# Tracing side-chain swaps in a minibinder against a Gordonia immunity protein

The starting design was a 64-residue, three-helix minibinder set against an Immunity protein 63 domain-containing protein from Gordonia. Every structure and binding outcome here is a prediction from a modelled interface, not a measurement.

Target sequence: MTVVDGGLDESMKSRIVELGRRMGAIDEDLPELSHLRDDGVPSCWQKHGVWHLTVRERANIVSDRQTTSADEFLFFVAESIAERMSRRLHPPGTPDFRRVSWQAQFDILRTINPAWADTWLRQTRSQLVDAGVDDDVIALLPTG

Starting design: MDKEIIKKLKKLFKFKIEKYGDVRPVVELYKKALYDMDNSDDKEEVYKFYRDIIYNYLDKYNKR

Backbone model:
């Protein structure tokens, strides 16, 4: 194994648990804080001063967001929690799923940190445009 | 370059992004898939590889 499975320091663990509490998350909305999972649940870990939020599924890395900034890492974690909360509240198959689930993500983030909500919205819109998603789907994102 | 395979990849990911929940991880996976597609001699294997990952990842929503 060439990847160091570094434990998350206790200070960051505590901040993530408290962040989840402030957001109204339940345990299933939180990322894994103890080890790198392989079942699609996001995992938090660190190595050589870099924080990682990693989604791995059946040995494949779906996503690996990295930063050296604690504040930015907490933002990554908040986004993940809000997304999982919104999906639990408005699961796929719900009428108007995309609009209502995205609005829920935005509202959850805005309650915690309005700047985080604005950044999430801007970055998400940009990513959808870059991916070539249809304009009528992009228009379902919150307006602000 | 196999334009049809790249078109299939884009169509698959656009559909998944539009209809299923986890936009951020799926978009990140899509970017990796496009990068690998540009850098691979075997574009069909890249397509199959990422198709299988995205199907496995998103199947959870049908089971939760």
């Amino acid at each position: 194994m060439t990847v160091v499975d570094g434990g998350l320091d206790e200070s960051m663990k505590s901040r993530i648990v408290e962040l989840g509490r402030r957001m109204g998350a339940i345990d299933e909305d939180l990322p894994e804080l103890s080890h790198l999972r392989d079942d699609g649940v996001p995992s938090c870990w660190q190595k050589h001063g870099v924080w990682h939020l990693t989604v791995r599924e059946r040995a494949n890395i779906v996503s690996d967001r990295q930063t050296t900034s604690a504040d930015e890492f907490l933002f990554f974690v908040a986004e993940s929690i809000a997304e999982r909360m919104s999906r639990r509240l408005h699961p796929p198959g719900t009428p108007d799923f995309r609009r209502v689930s995205w609005q829920a993500q935005f509202d959850i983030l805005r309650t915690i940190n309005p700047a985080w909500a604005d950044t999430w919205l801007r970055q998400t819109r940009s990513q959808l445009v870059d991916a070539g998603v249809d304009d009528d789907v992009i228009a379902l994102l919150p307006t602000g | 370059m196999d334009k049809e395979i790249i078109k299939k990849l884009k169509k698959l990911f656009k559909f998944k992004i539009e209809k299923y929940g986890d936009v951020r991880p799926v978009v990140e996976l899509y970017k990796k898939a496009l990068y690998d597609m540009d850098n691979s001699d075997d574009k069909e294997e890249v397509y199959k590889f990422y198709r299988d990952i995205i199907y496995n990842y998103l199947d959870k929503y049908n089971k939760r």

The binder's first helix rested on the target loop around Val133, and the binder's following loop reached target Glu83, Arg87, Arg98 and Trp102. On the second helix, binder Arg24 formed a salt bridge with target Glu79, while Glu28, Leu29 and Lys32 lined the target strand from Ile61 to Ser63. The third helix lay across target Glu57, Arg58 and Asn60. Each variant was built on, and compared with, the best design so far, called the template.

## 1. V23N+R24P

Per the model, binding after V23N+R24P moved sharply downward from the template. Binder Val23, in the loop, had leaned on target Trp102, and binder Arg24 had paired with target Glu79 and hydrogen-bonded to target Gln123 and Gln127. The variant could not be placed reliably. Losing either the nonpolar contact or the charge could have been responsible.

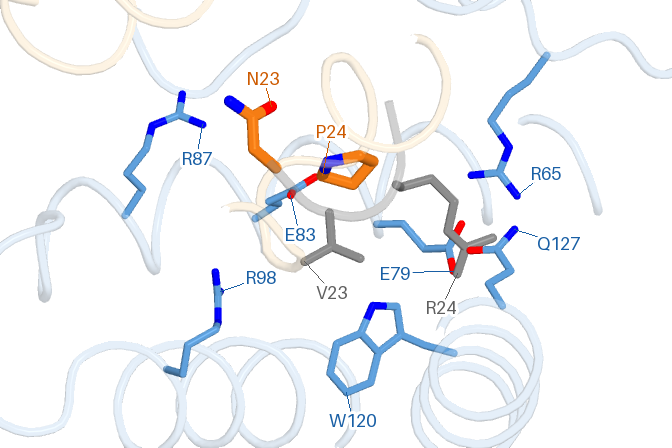
V23N+R24P laid onto the earlier pose, with old side chains gray, new ones orange and target residues, including Glu79, Glu83 and Gln127, blue. Each close-up shows one of several predicted models, with close polar atoms joined by dashes; only those that persist from model to model count as bonds in the text.

## 2. Y20E

The Y20E variant was predicted to bind about as well as the template. Binder Tyr20, ending the first helix, had hydrogen-bonded to target Arg98 through its backbone, whereas glutamate only grazed that residue. The aromatic ring apparently contributed little, and the template stayed.

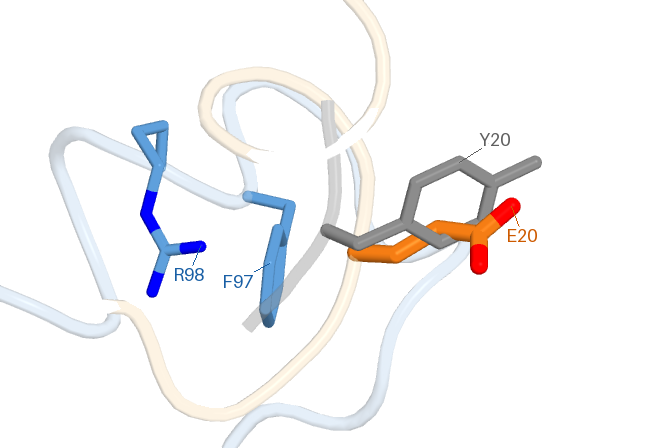
Y20E beside target Phe97 and Arg98.

## 3. D22Y

With D22Y, the binder ranked alongside the template in predicted binding. Binder Asp22 had formed a salt bridge with target Arg87 while sitting near the like-charged target Glu83. Tyrosine lay against the same arginine and hydrogen-bonded to it. Removing an attraction and a repulsion together may have balanced out, and the swap was not kept.

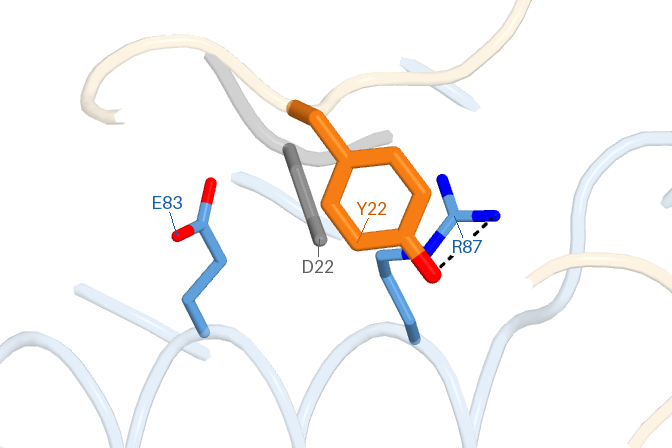
D22Y with target Glu83 and Arg87.

## 4. E28H+K32H

When E28H+K32H was applied, computed binding went down. On the second helix, binder Glu28 had hydrogen-bonded to target Ser63, and binder Lys32 to the backbone of target Ile61. No dependable pose emerged for the variant. Histidines may lack the reach and flexibility to meet this strand, though neither swap was tested alone.

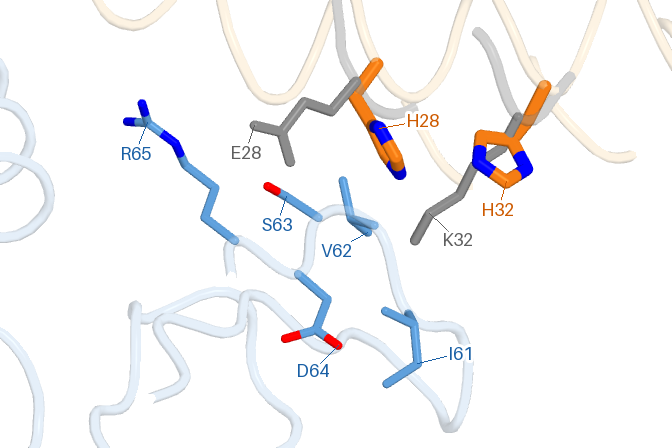
E28H+K32H along target residues Ile61 to Arg65.

## 5. E18L+L29V

The binder was changed by E18L+L29V, and predicted binding was impaired. Binder Glu18 had touched target Val133 and Val137, and leucine kept only the latter. Binder Val29 still met target Val62, as leucine had. Elsewhere, the binder's loop lost polar links to target Glu83 and Arg87, which may have outweighed any relief from removing a negative charge near target Asp134.

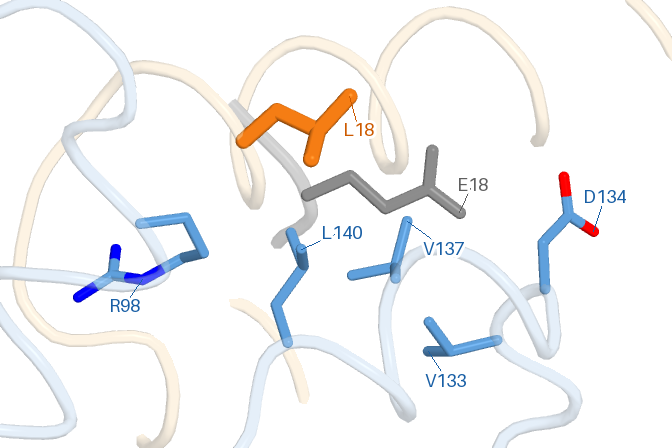
E18L near target Val133, Asp134 and Val137.

## 6. V23L

With V23L installed, the design proved a roughly equivalent binder in the model. Leucine preserved the backbone hydrogen bond to target Glu83 but rested against target Arg87 instead of Trp102. This loop position seemed to tolerate a larger nonpolar side chain without profiting from it, and valine stayed.

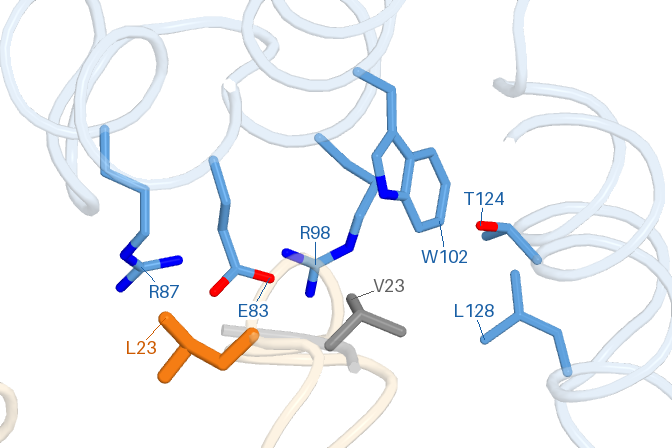
V23L among target Glu83, Arg87, Trp102 and Leu128.

## 7. K60D

Modelled binding after K60D moved upward relative to the template. Binder Lys60, on the third helix, had formed a salt bridge with target Glu57 and a hydrogen bond to the backbone of target Asp39. Aspartate paired with target Arg58 instead, while lying against target Glu57 despite their like charges.

Other contacts adjusted too: binder Val23 reached target Leu128, and binder Tyr61 hydrogen-bonded to target Glu83, although binder Asp22 lost its salt bridge. The benefit may have come from this wider resettling as much as from the new charge pair. K60D was carried forward.

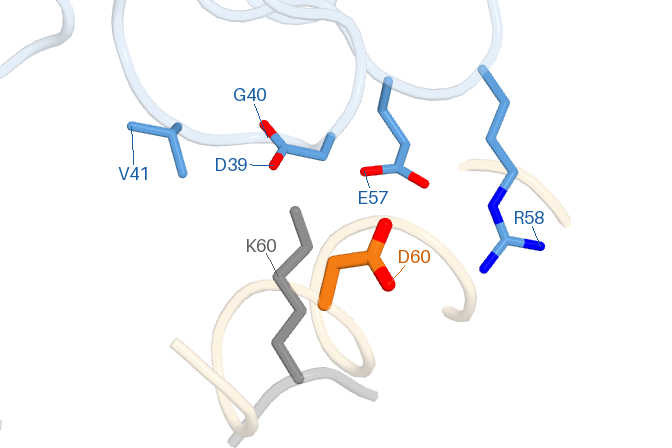
K60D with target Asp39, Glu57 and Arg58.

## 8. D60Y

The D60Y variant was predicted to bind far worse than the new template. Tyrosine found no lasting partner where aspartate had engaged target Glu57 and Arg58, and neighbouring binder Tyr61 lost its hydrogen bond to target Glu83. A bulky, uncharged ring probably fitted poorly on this charged patch.

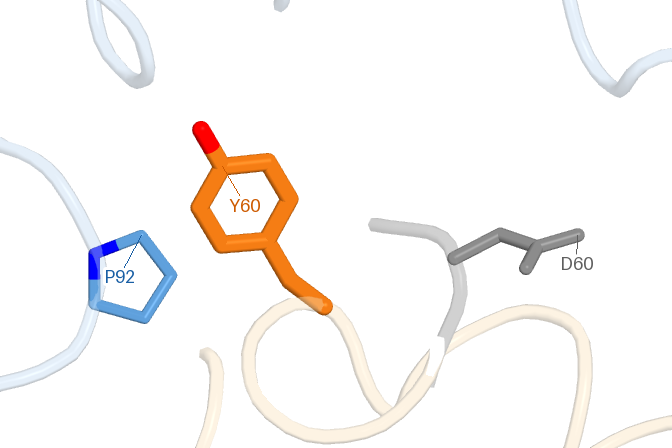
D60Y and target Pro92, with the old binder laid onto the new pose.

## 9. V23S

With V23S, the binder ranked far below the template in predicted binding. Binder Val23 had nestled against target Trp102 and Leu128, and the serine variant had no trustworthy placement. Since leucine was tolerated and the asparagine-containing variant also fell sharply, this site probably needs a nonpolar side chain.

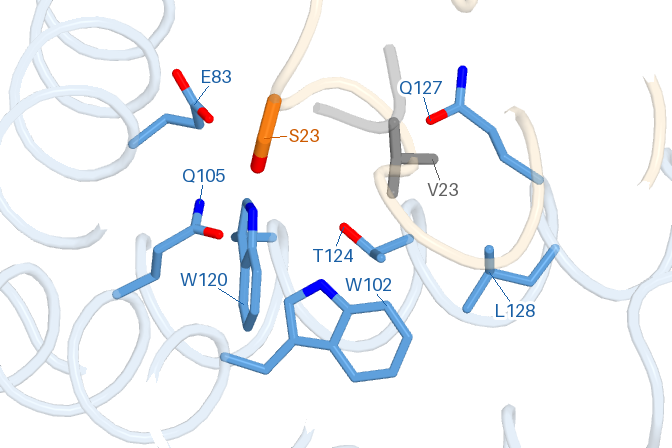
V23S laid onto the earlier pose, near target Trp102, Thr124 and Leu128.

## 10. K14Y+N56W

When K14Y+N56W was applied, computed binding stayed essentially flat. On the first helix, binder Tyr14 exchanged lysine's salt bridge with target Asp134 for hydrogen bonds to the backbone of target Ala131 and Gly132. On the third, binder Trp56 still covered target Glu57 and Arg58 but lacked asparagine's hydrogen bond to the latter. Gains and losses may have cancelled, and neither swap was kept.

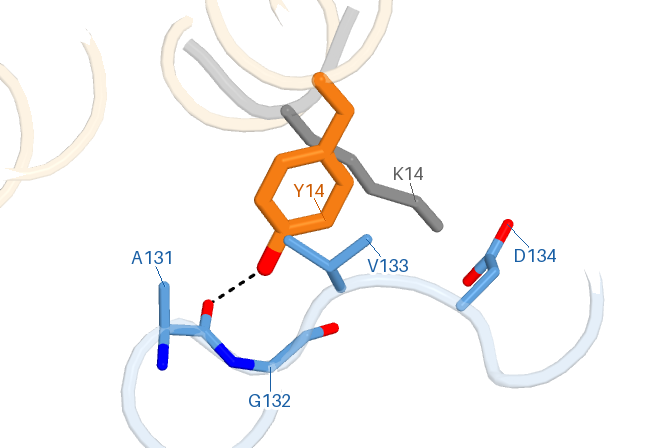
K14Y beside target residues Ala131 to Asp134.

## 11. I53D

The binder was changed by I53D, and a large predicted loss of binding followed. Binder Ile53, on the third helix, had rested on target Asn60, and with aspartate the model could not settle on a pose. Burying a charge means stripping away its water, a plausible cost where a hydrocarbon side chain had sat.

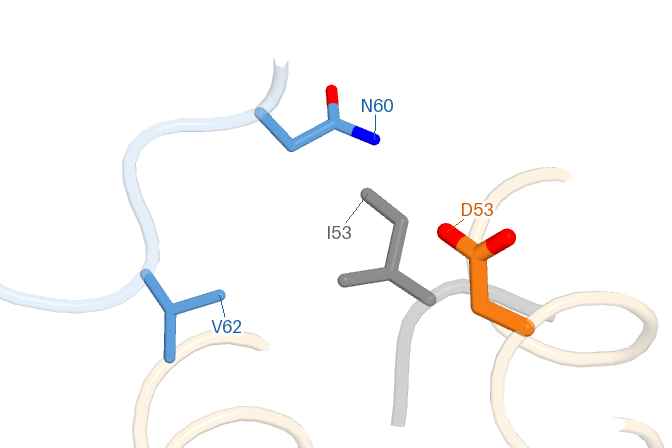
I53D with target Asn60 and Val62.

## 12. Y55N

With Y55N installed, the design was computed to be a comparable binder. Neither side chain at binder position 55 made sustained contact with the target, and the template stayed. The salt bridge from binder Asp60 to target Arg58 disappeared without evident cost, suggesting that this pair alone did not explain the benefit of K60D.

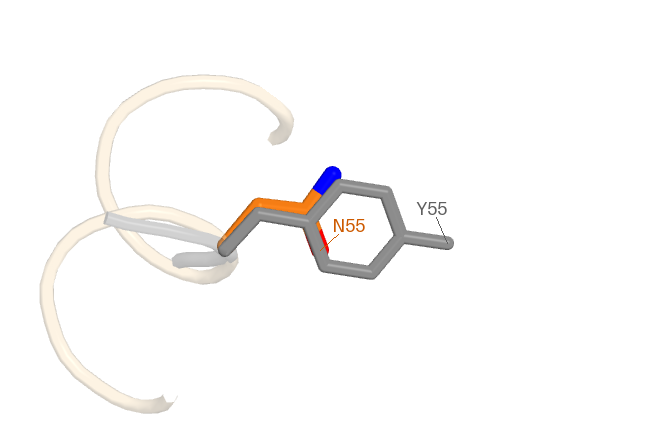
Y55N, with no target residue near enough to draw.

## 13. I53L+I54L

Per the model, binding after I53L+I54L moved far upward. Where binder Ile53 had met only target Asn60, leucine also reached target Glu57 and Val62. Binder position 54 had no persistent target contact before or after. Farther away, binder Gly21 gained a backbone hydrogen bond to target Trp102, and binder Asp22 a hydrogen bond to target Thr124.

Leucine branches farther from the backbone than isoleucine and generally suits helices better. It may have fitted the target's strands more closely at position 53 or adjusted the binder's own packing at 54, but the effects were not separated. Both swaps joined K60D in the template.

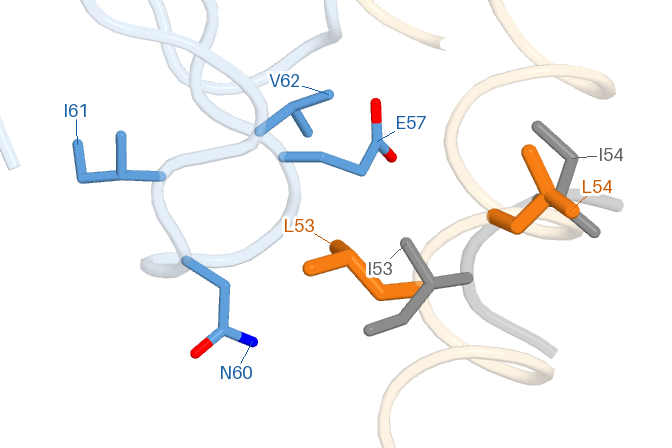
I53L+I54L with target Glu57, Asn60, Ile61 and Val62.

## 14. N56A+N62F

The N56A+N62F variant was predicted to bind worse than this template. Binder Ala56 kept asparagine's contact with target Glu57 and Arg58. Binder Asn62 had hydrogen-bonded to target Arg87, whereas phenylalanine lay against target Pro92. The binder's loop also lost its hydrogen bonds to target Trp102 and Thr124, so the cost may have been spread across the interface.

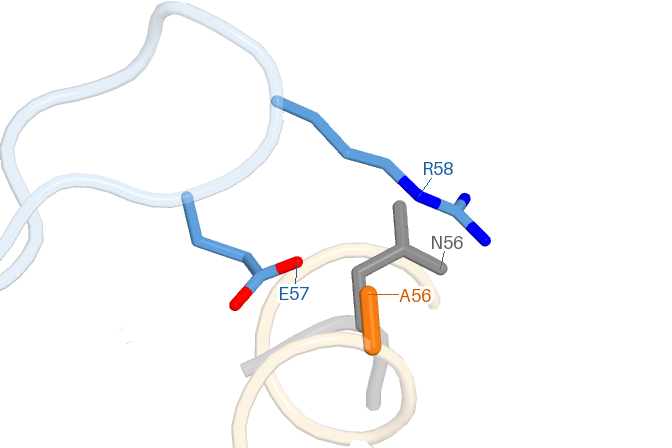
N56A beside target Glu57 and Arg58.

## 15. P25A

With P25A, the binder ranked below the template in modelled binding. Binder Pro25, early in the second helix, had pressed against target Val55, while alanine merely brushed target Val62 and Ser63. The loop's hydrogen bonds to target Trp102 and Thr124 vanished again. Proline's rigid ring may both fill space and position the preceding loop.

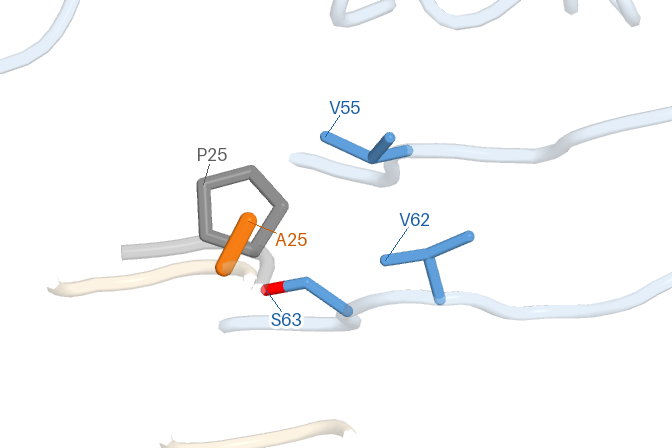
P25A near target Val55, Val62 and Ser63.

## 16. V27I+N56A

When V27I+N56A was applied, predicted binding went down. Binder Ile27 still touched target Gln127, and binder Ala56 still met target Glu57 and Arg58, so the contacts did not explain the drop. Both variants containing N56A fell behind, but that swap was never tested alone.

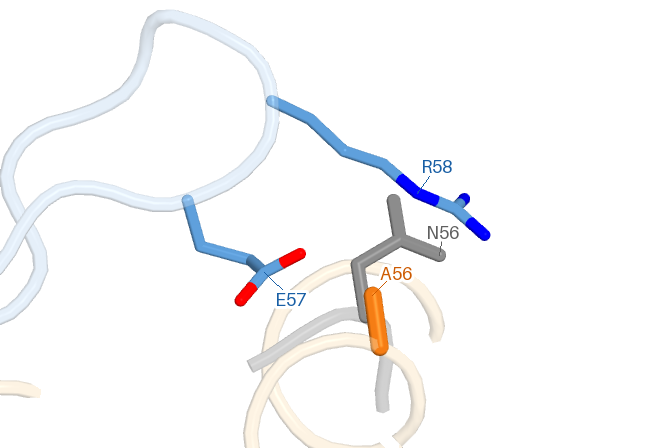
N56A with target Glu57 and Arg58.

## 17. D60P

The binder was changed by D60P, and computed binding was severely impaired. Binder Asp60 had lain against target Asp39 and Glu57, but the pose shifted and proline only skimmed target Pro92. Proline lacks the backbone amide hydrogen that a helix uses, so it may have distorted the end of the third helix.

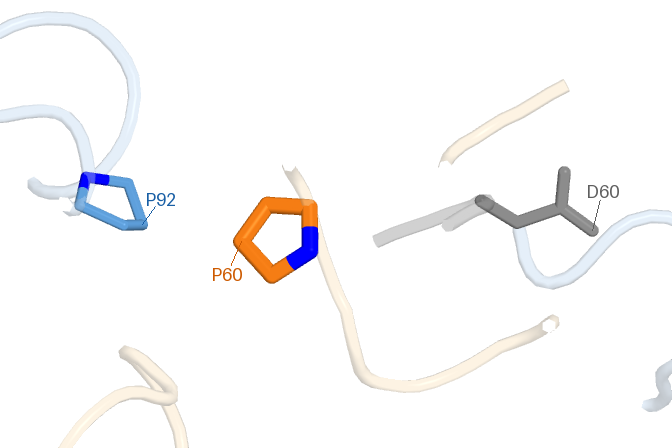
D60P and target Pro92, with the old binder overlaid on the new pose.

## What this target wants from a binder

The best design was variant 13, carrying I53L+I54L+K60D. It was predicted to bind far better than the start, with a confidently modelled interface.

Final design: MDKEIIKKLKKLFKFKIEKYGDVRPVVELYKKALYDMDNSDDKEEVYKFYRDLLYNYLDDYNKR

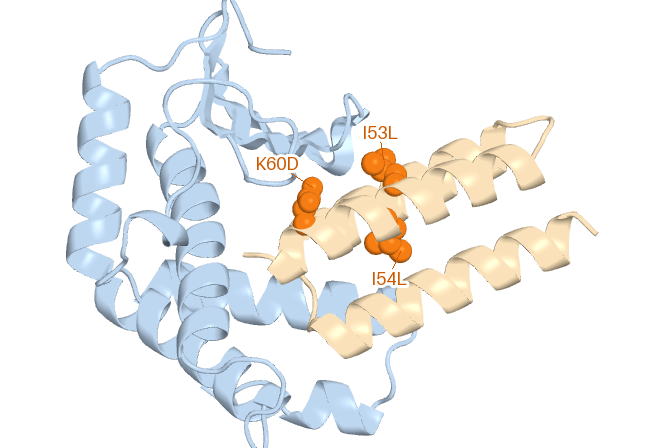
The whole final complex, with the target pale blue, the binder pale orange and the side chains changed by I53L+I54L+K60D as orange spheres.

The predictions favored a third helix fitted closely to the target's strands, with binder Leu53, introduced alongside Leu54, against target Glu57, Asn60 and Val62. At binder position 60 they preferred aspartate to lysine, despite nearby target acids. They also favored nonpolar valine or leucine at binder position 23, although its packing partners varied and none persisted in the final model, and proline at 25 against target Val55.

Other contacts lasted from start to finish without being tested singly: binder Arg24 with target Glu79, binder Glu28, Leu29 and Lys32 along the target strand, binder Tyr57 on target Val55 and Val62, and binder Tyr61 on target Arg87. Binder positions 20, 22 and 55 each tolerated the swap tried there.

The predictions argued most strongly against a small polar side chain at binder position 23, aspartate at 53, and tyrosine or proline at 60.